# A Helical Minibinder at the Surface of a Rotaria Kinesin Light Chain

The target was a kinesin light chain from Rotaria, possibly a single domain of the full protein. The site lay near the start of the sequence, on a largely helical surface.

Target sequence: MGEYSKALSSYERSLEIKKIALPPNHPDLASSYVNIGTVYAKKGEYSKALSSYERSFEIRKIALPPNHPDFAQSYNNIAVVYDNMGEYSKALTYYEKAQEIWKKSLPPTHPHIAMVKTNIEDVKKKM

Starting binder, 65 residues: SEENYYFIEKLVKIMDKFIDMAMEEFFEEEEKNGNDDEFTDDTFDERIDEFFEIALDILKILRKQ

Backbone model:
């Protein structure tokens, strides 16, 4: 428990430095929200995890071209949270969105392709 | 300046990578030892605090340019 709080504090401190140092909507701000969201997800604070991932997603929508692989990362992160919450239909929808983008942007041997395929198979078994 | 902006971007990426590595090491120690304090929060805190102090000093220098 204290370890996750330490991680969160460190990533939030990094985020505040970035907000001072970088222009608004810089992609590295999106990375901070991913890190923060991942810590919240590991803590089981799923609502806060989703909020952080959505902040990251909004920055990426402004900063990156359509179909950038980081959009797939955003969808996959959201899917994992819904999967952990037991909201399997939502999880599947977001996993499939991530898969669609990664299939277009990554070689078929990329680890993300295998990972999202496994996640889709696993969530379907729980449905 | 454009040159300073480039270095600021590199510094913030290094900052996140350092935190990621420290967190990965910490979780590996927790997995292996459970109750072992040998690879504990004290080492993690000292490394993180030292890194942020250095990063802030560098940012102050770059922003005065």
């Amino acid at each position: 428990m204290g370890e996750y709080s330490k991680a969160l504090s460190s990533y939030e401190r990094s985020l505040e430095i970035k907000k001072i140092a970088l222009p608004p909507n810089h992609p590295d701000l999106a990375s901070s929200y991913v890190n923060i969201g991942t810590v919240y997800a590991k803590k089981g604070e799923y609502s806060k995890a989703l909020s952080s991932y959505e902040r990251s997603f909004e920055i990426r929508k402004i900063a990156l071209p359509p179909n950038h692989p980081d959009f797939a990362q955003s969808y996959n992160n959201i899917a994992v949270v819904y999967d952990n919450m037991g909201e399997y239909s939502k999880a599947l929808t977001y996993y499939e969105k991530a898969q669609e983008i990664w299939k277009k942007s990554l070689p078929p041997t990329h680890p993300h392709i295998a990972m999202v395929k496994t996640n889709i198979e696993d969530v379907k078994k729980k449905m | 300046s454009e040159e300073n902006y480039y270095f600021i971007e590199k510094l913030v990426k290094i900052m996140d990578k350092f935190i990621d590595m420290a967190m990965e090491e910490f979780f590996e120690e927790e997995e292996k030892n459970g109750n072992d304090d040998e690879f504990t929060d004290d080492t993690f805190d000292e490394r993180i605090d030292e890194f942020f102090e250095i990063a802030l000093d560098i940012l102050k220098i770059l922003r005065k340019q």

All structures and binding outcomes described here came from computational prediction rather than measurement. In each round, a script altered the incumbent, the best design so far, and the variant was compared with it. Changes always refer to binder residues.

## The two binder helices

Round 1 made the change E9→M in the first helix. The starting design had no reliably placed complex, so its residues had no assignable partners. The calculation rated the variant about equal, and its placement was just as uncertain. The start remained the incumbent.

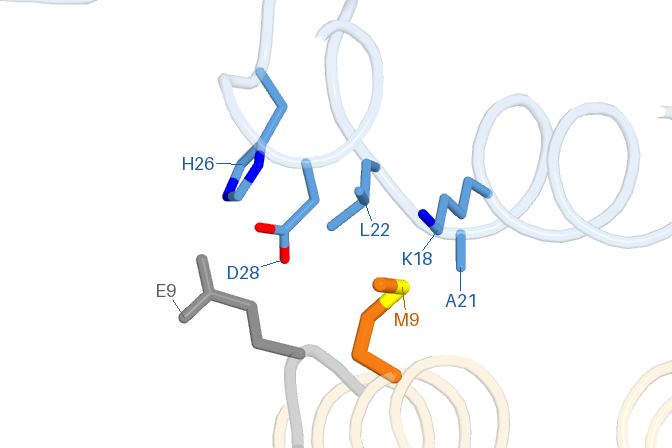
E9→M near target K18, H26 and D28, with the old side chain gray, the new one orange and target residues blue. These views use one predicted model apiece and draw its polar contacts as dashes; the text goes by what most predictions agree on, which may be fewer bonds.

Round 2 combined Y5→W and D16→E in the first helix with L59→F in the second, again without known partners. The predicted effect was negative. No dependable binding arrangement emerged to explain why.

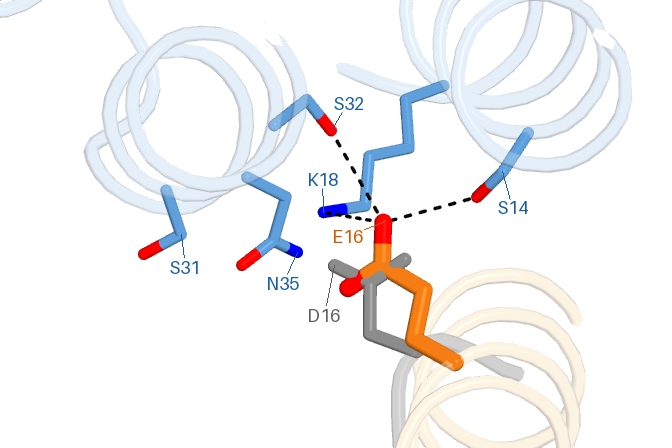
D16→E near target S14, K18 and N35.

Round 3 applied F44→E, F52→D and R63→W to the still unplaced second helix. This variant was inferior by the score and also lacked a reliable position. Replacing phenylalanines with acids may have weakened the binder's core or its binding face.

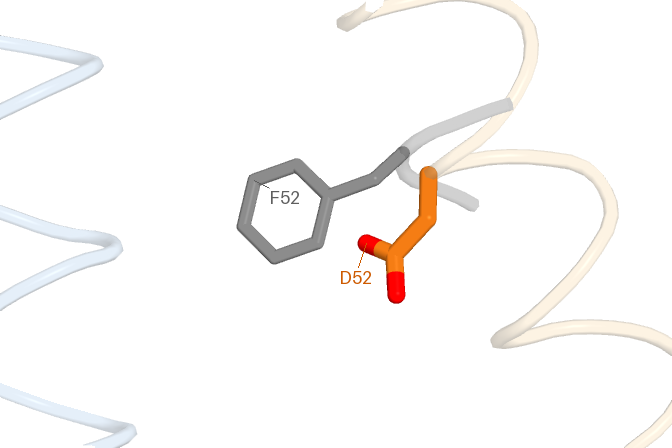
F52→D, with the old binder laid onto the new pose and no target residue close enough to draw.

Round 4 paired L59→E with R63→Q at the end of that helix, where contacts were likewise unknown. The calculation disfavored the pair. With the complex still unresolved, the loss could not be traced to either change.

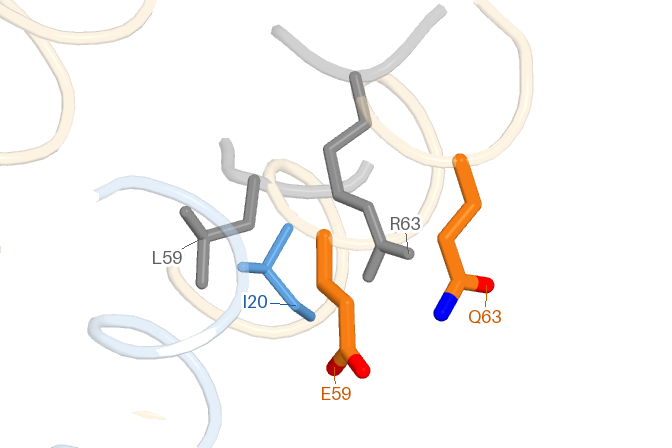
L59→E and R63→Q near target I20, with the old binder laid onto the new pose.

Round 5 tested F52→L alone, replacing an aromatic ring that had no established partner. The predicted effect was positive, and the variant became the incumbent. The complex now took a definite arrangement, with L52 against target R13 and I17. Leucine probably fitted the isoleucine and the arginine's hydrocarbon stem better than a rigid ring did.

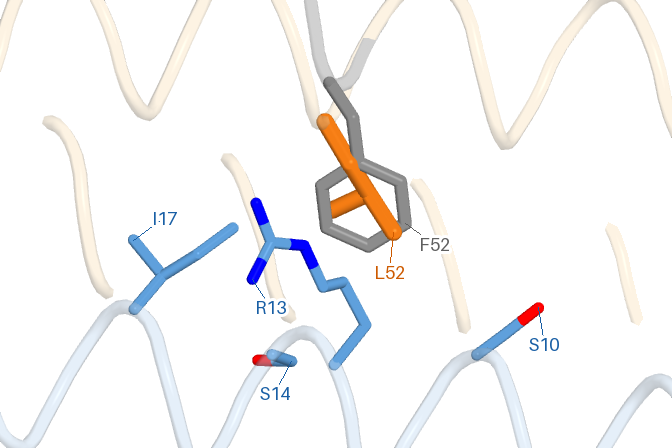
F52→L beside target S10, R13, S14 and I17.

## The helix face from target Y4 to A21

Round 6 brought together F27→Y, F44→I and I48→L. Binder F27 had rested on target Y4, I48 had grazed target S10, and F44 had made no lasting contact. The score was essentially unmoved, and the incumbent stayed. Y27 lay against target E3, L48 brushed target K6 and S10, and I44 remained uninvolved.

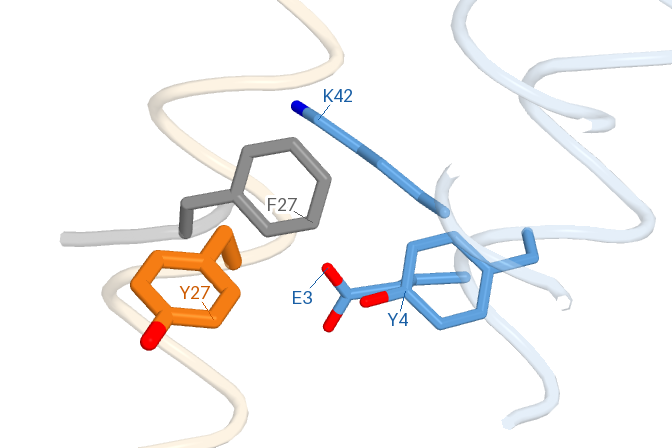
F27→Y with target E3, Y4 and K42.

Round 7 introduced M15→F, where the first-helix methionine had nestled against target S14, I17 and K18. The variant was expected to be a much weaker binder. Its position on the target became uncertain, suggesting that a flexible chain could fit where a bulky ring could not.

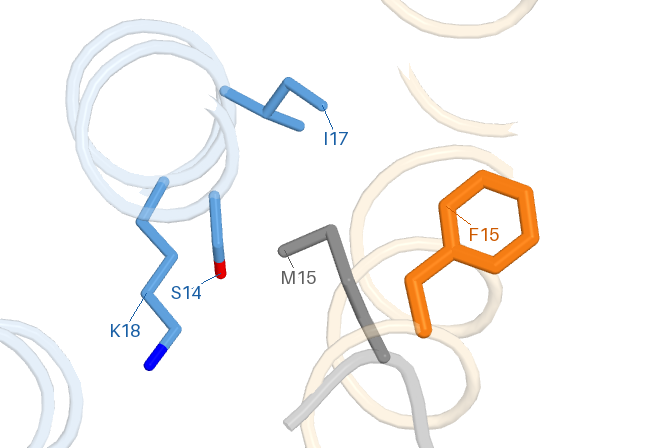
M15→F beside target S14, I17 and K18.

Round 8 revisited F27→Y by itself, again replacing the ring that rested on target Y4. The calculation favored it, and it was carried forward. Y27 kept that contact and reached target K42, although binder M15, M23 and L52 lost contacts with target K18, Y11 and I17, respectively. Bridging to a second target helix may have outweighed those losses, and the accompanying changes in round 6 had apparently masked the benefit.

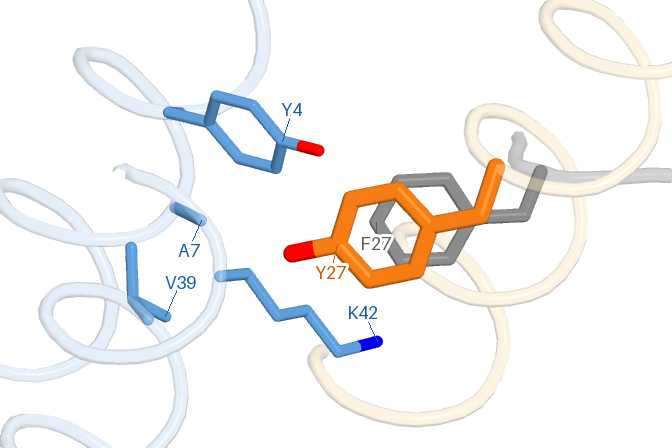
F27→Y among target Y4, A7, V39 and K42.

Round 9 made the change I8→L at a first-helix residue that had touched target A21. The predicted effect was strongly negative, and the complex could no longer be placed reliably. Because these side chains are isomers, the position of the branch probably mattered, either against the target or within the binder.

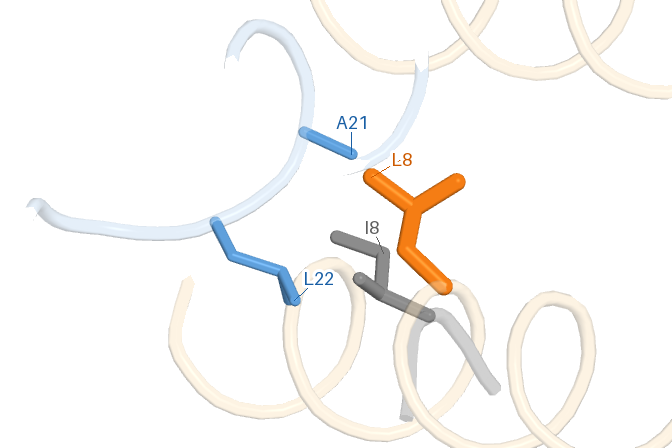
I8→L beside target A21 and L22.

## The ends of the interface and the binder loop

Round 10 combined V12→I, M23→A and T40→N. Binder V12 had contacted target K18, L22 and D28, M23 had contacted target A7, and the loop residue T40 had no steady partner. The combination was superior by the score and became the incumbent. I12 retained the valine's partners, A23 met target Y11, and N40 formed no persistent contact in this model. Binder M15 regained target K18 and F26 reached target K6, while D49 lost its salt bridge to that lysine. The first helix may have seated more snugly, but no single change could be credited.

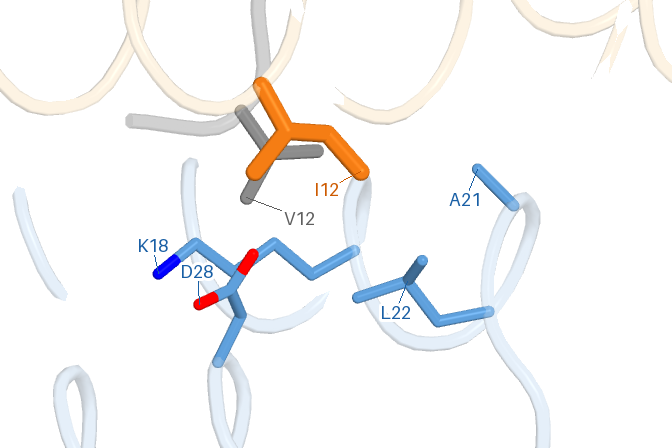
V12→I among target K18, A21, L22 and D28.

Round 11 paired I19→L with D41→S. Binder I19 had lain on target S10 and Y11, whereas D41, in the loop, had no regular partner. The predicted effect was neutral, so neither change was kept. L19 additionally touched target S14, and S41 hydrogen-bonded to target E3 and K6. The salt bridge to K6 passed from binder D45 to D42, suggesting rearrangement without net gain.

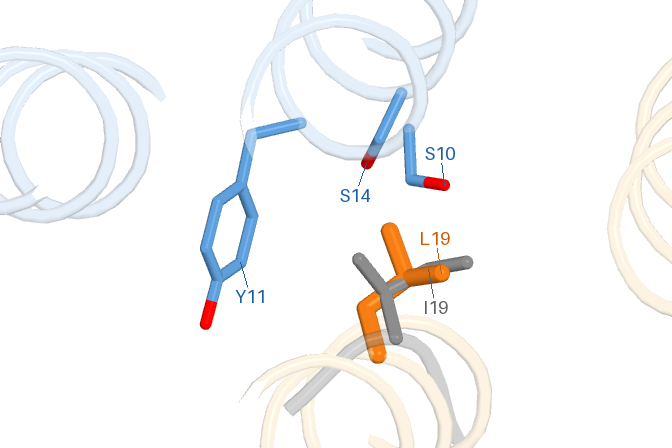
I19→L beside target S10, Y11 and S14.

Round 12 tested E29→I and L59→V, whose original side chains had touched target E3 and A21, respectively. The result was expected to be a stronger binder and replaced the incumbent. I29 stayed against target E3, while V59 contacted target I17, I20 and A21. Binder E9 also left the vicinity of target D28, although it lost a hydrogen bond to target H26. Less repulsion between acids and closer hydrophobic packing were both plausible causes, but the changes were not tested separately.

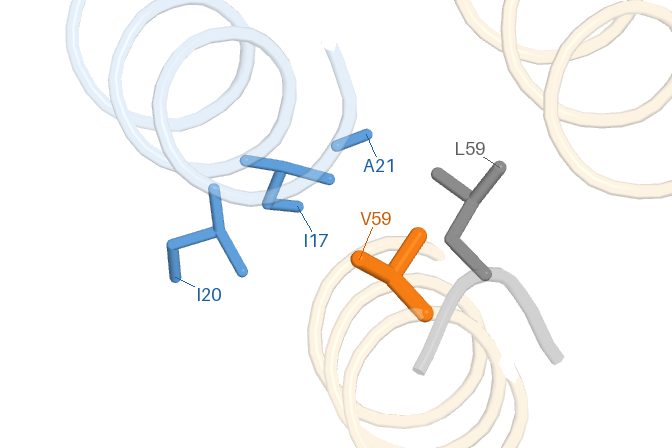
L59→V against target I17, I20 and A21.

## The contacts around target Y4 and I17

Round 13 joined Y27→I with I54→V. Binder Y27 had by then contacted target Y4, A7, V39 and K42, while I54 made no consistent target contact. The calculation found little difference, and the incumbent stood. I27 retained the tyrosine's partners except V39, which suggested that reaching Y4 and K42 mattered more than having a ring or hydroxyl.

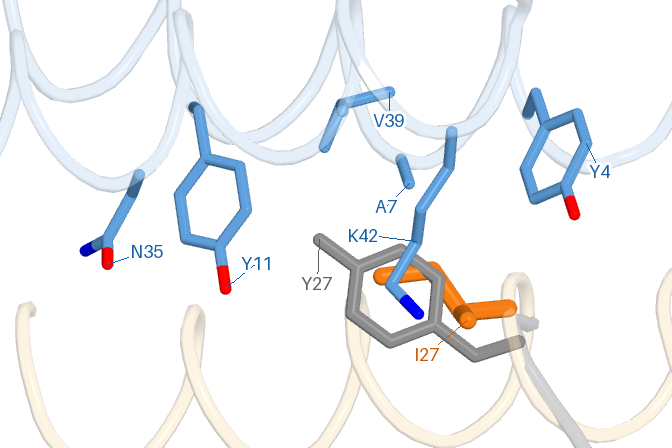
Y27→I among target Y4, A7, V39 and K42.

Round 14 shortened a second-helix side chain with L52→V; the leucine had packed against target R13, S14 and I17. The calculation strongly disfavored this change. V52 no longer reached S14, and binder V59 lost target I17 and I20. Valine was probably too short to hold this helix in place, and its lower helical propensity may have contributed.

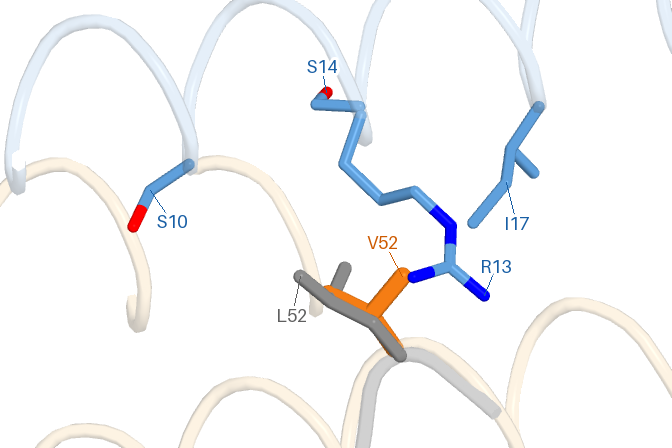
L52→V beside target S10, R13, S14 and I17.

Round 15 combined D16→N, A23→L and F26→E. Binder D16 had formed a salt bridge with target K18 while lying near the like-charged D28. A23 had touched target Y11, and F26 had covered target E3, K6 and A7. The variant was far inferior by the score. N16 hydrogen-bonded to target K18 and D28, L23 touched target A7 and Y11, and E26 paired with target K6, but binder Y27 lost target Y4, A7 and V39. Removing the ring or enlarging position 23 may have displaced this end of the helix, though the lost charge at 16 could also have mattered.

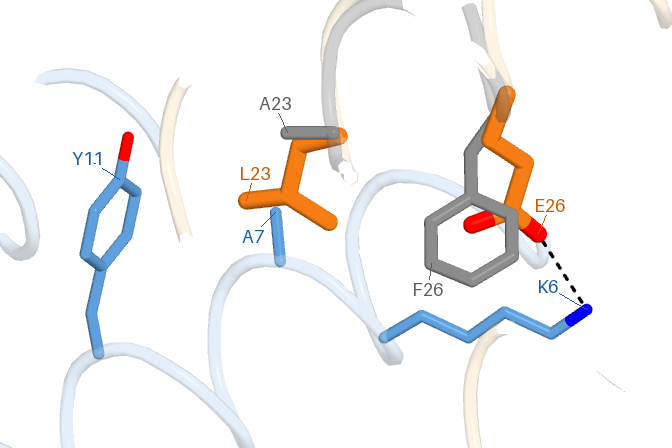
F26→E and A23→L near target K6, A7 and Y11, with the old binder laid onto the new pose.

Round 16 paired Y27→I with D41→S, replacing the tyrosine on target Y4, A7, V39 and K42 and the unengaged loop aspartate. Predicted binding was about unchanged, and the incumbent was retained. I27 again gave up V39, and S41 hydrogen-bonded to target E3 and K6 while binder D45 lost its salt bridge to K6. Gains and losses appeared to cancel.

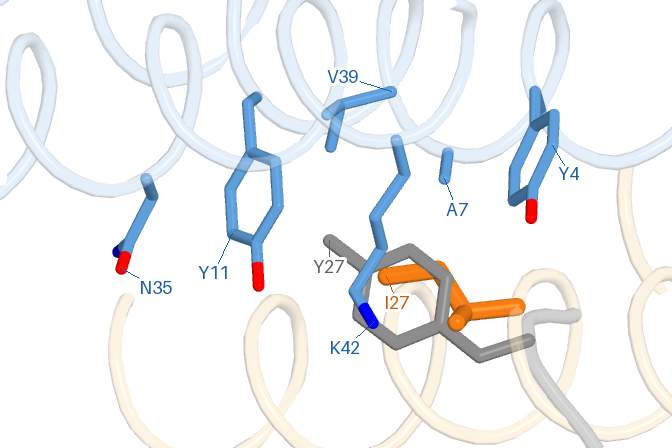
Y27→I with target Y4, A7, V39 and K42.

## The interface as a whole

The best design came from round 12 and carried V12→I, M23→A, F27→Y, E29→I, T40→N, F52→L and L59→V. It was far superior to the start by the score, with a confidently modelled interface.

Final binder: SEENYYFIEKLIKIMDKFIDMAAEEFYEIEEKNGNDDEFNDDTFDERIDEFLEIALDIVKILRKQ

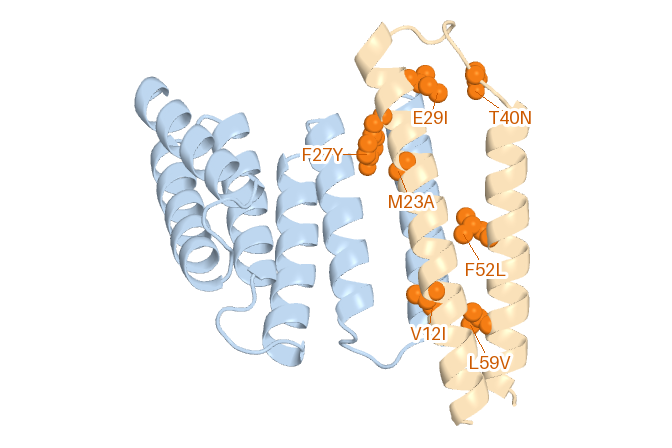
The final complex, with the target pale blue, the binder pale orange and side chains differing from the start as orange spheres.

The predictions favored closely fitted aliphatic side chains along target S14, I17, K18, I20 and A21. The clearest preferences were for binder I8, M15 and L52, with I12 and V59 extending that surface. Toward target Y4 and K42, position 27 favored tyrosine over phenylalanine, and isoleucine appeared tolerable. Small A23 against target Y11 and aromatic F26 over target A7 were supported only by combined changes.

Polar contacts bordered this packing in the model: binder D16, E31, D45 and D49 formed salt bridges with target K18, K42, K6 and R13, respectively, and binder D20 hydrogen-bonded to target Y11. Their individual value was untested. The predictions argued against leucine at binder position 8, phenylalanine at 15, phenylalanine or valine at 52, and combinations that added polar contacts at the expense of the packing around 26 and 27.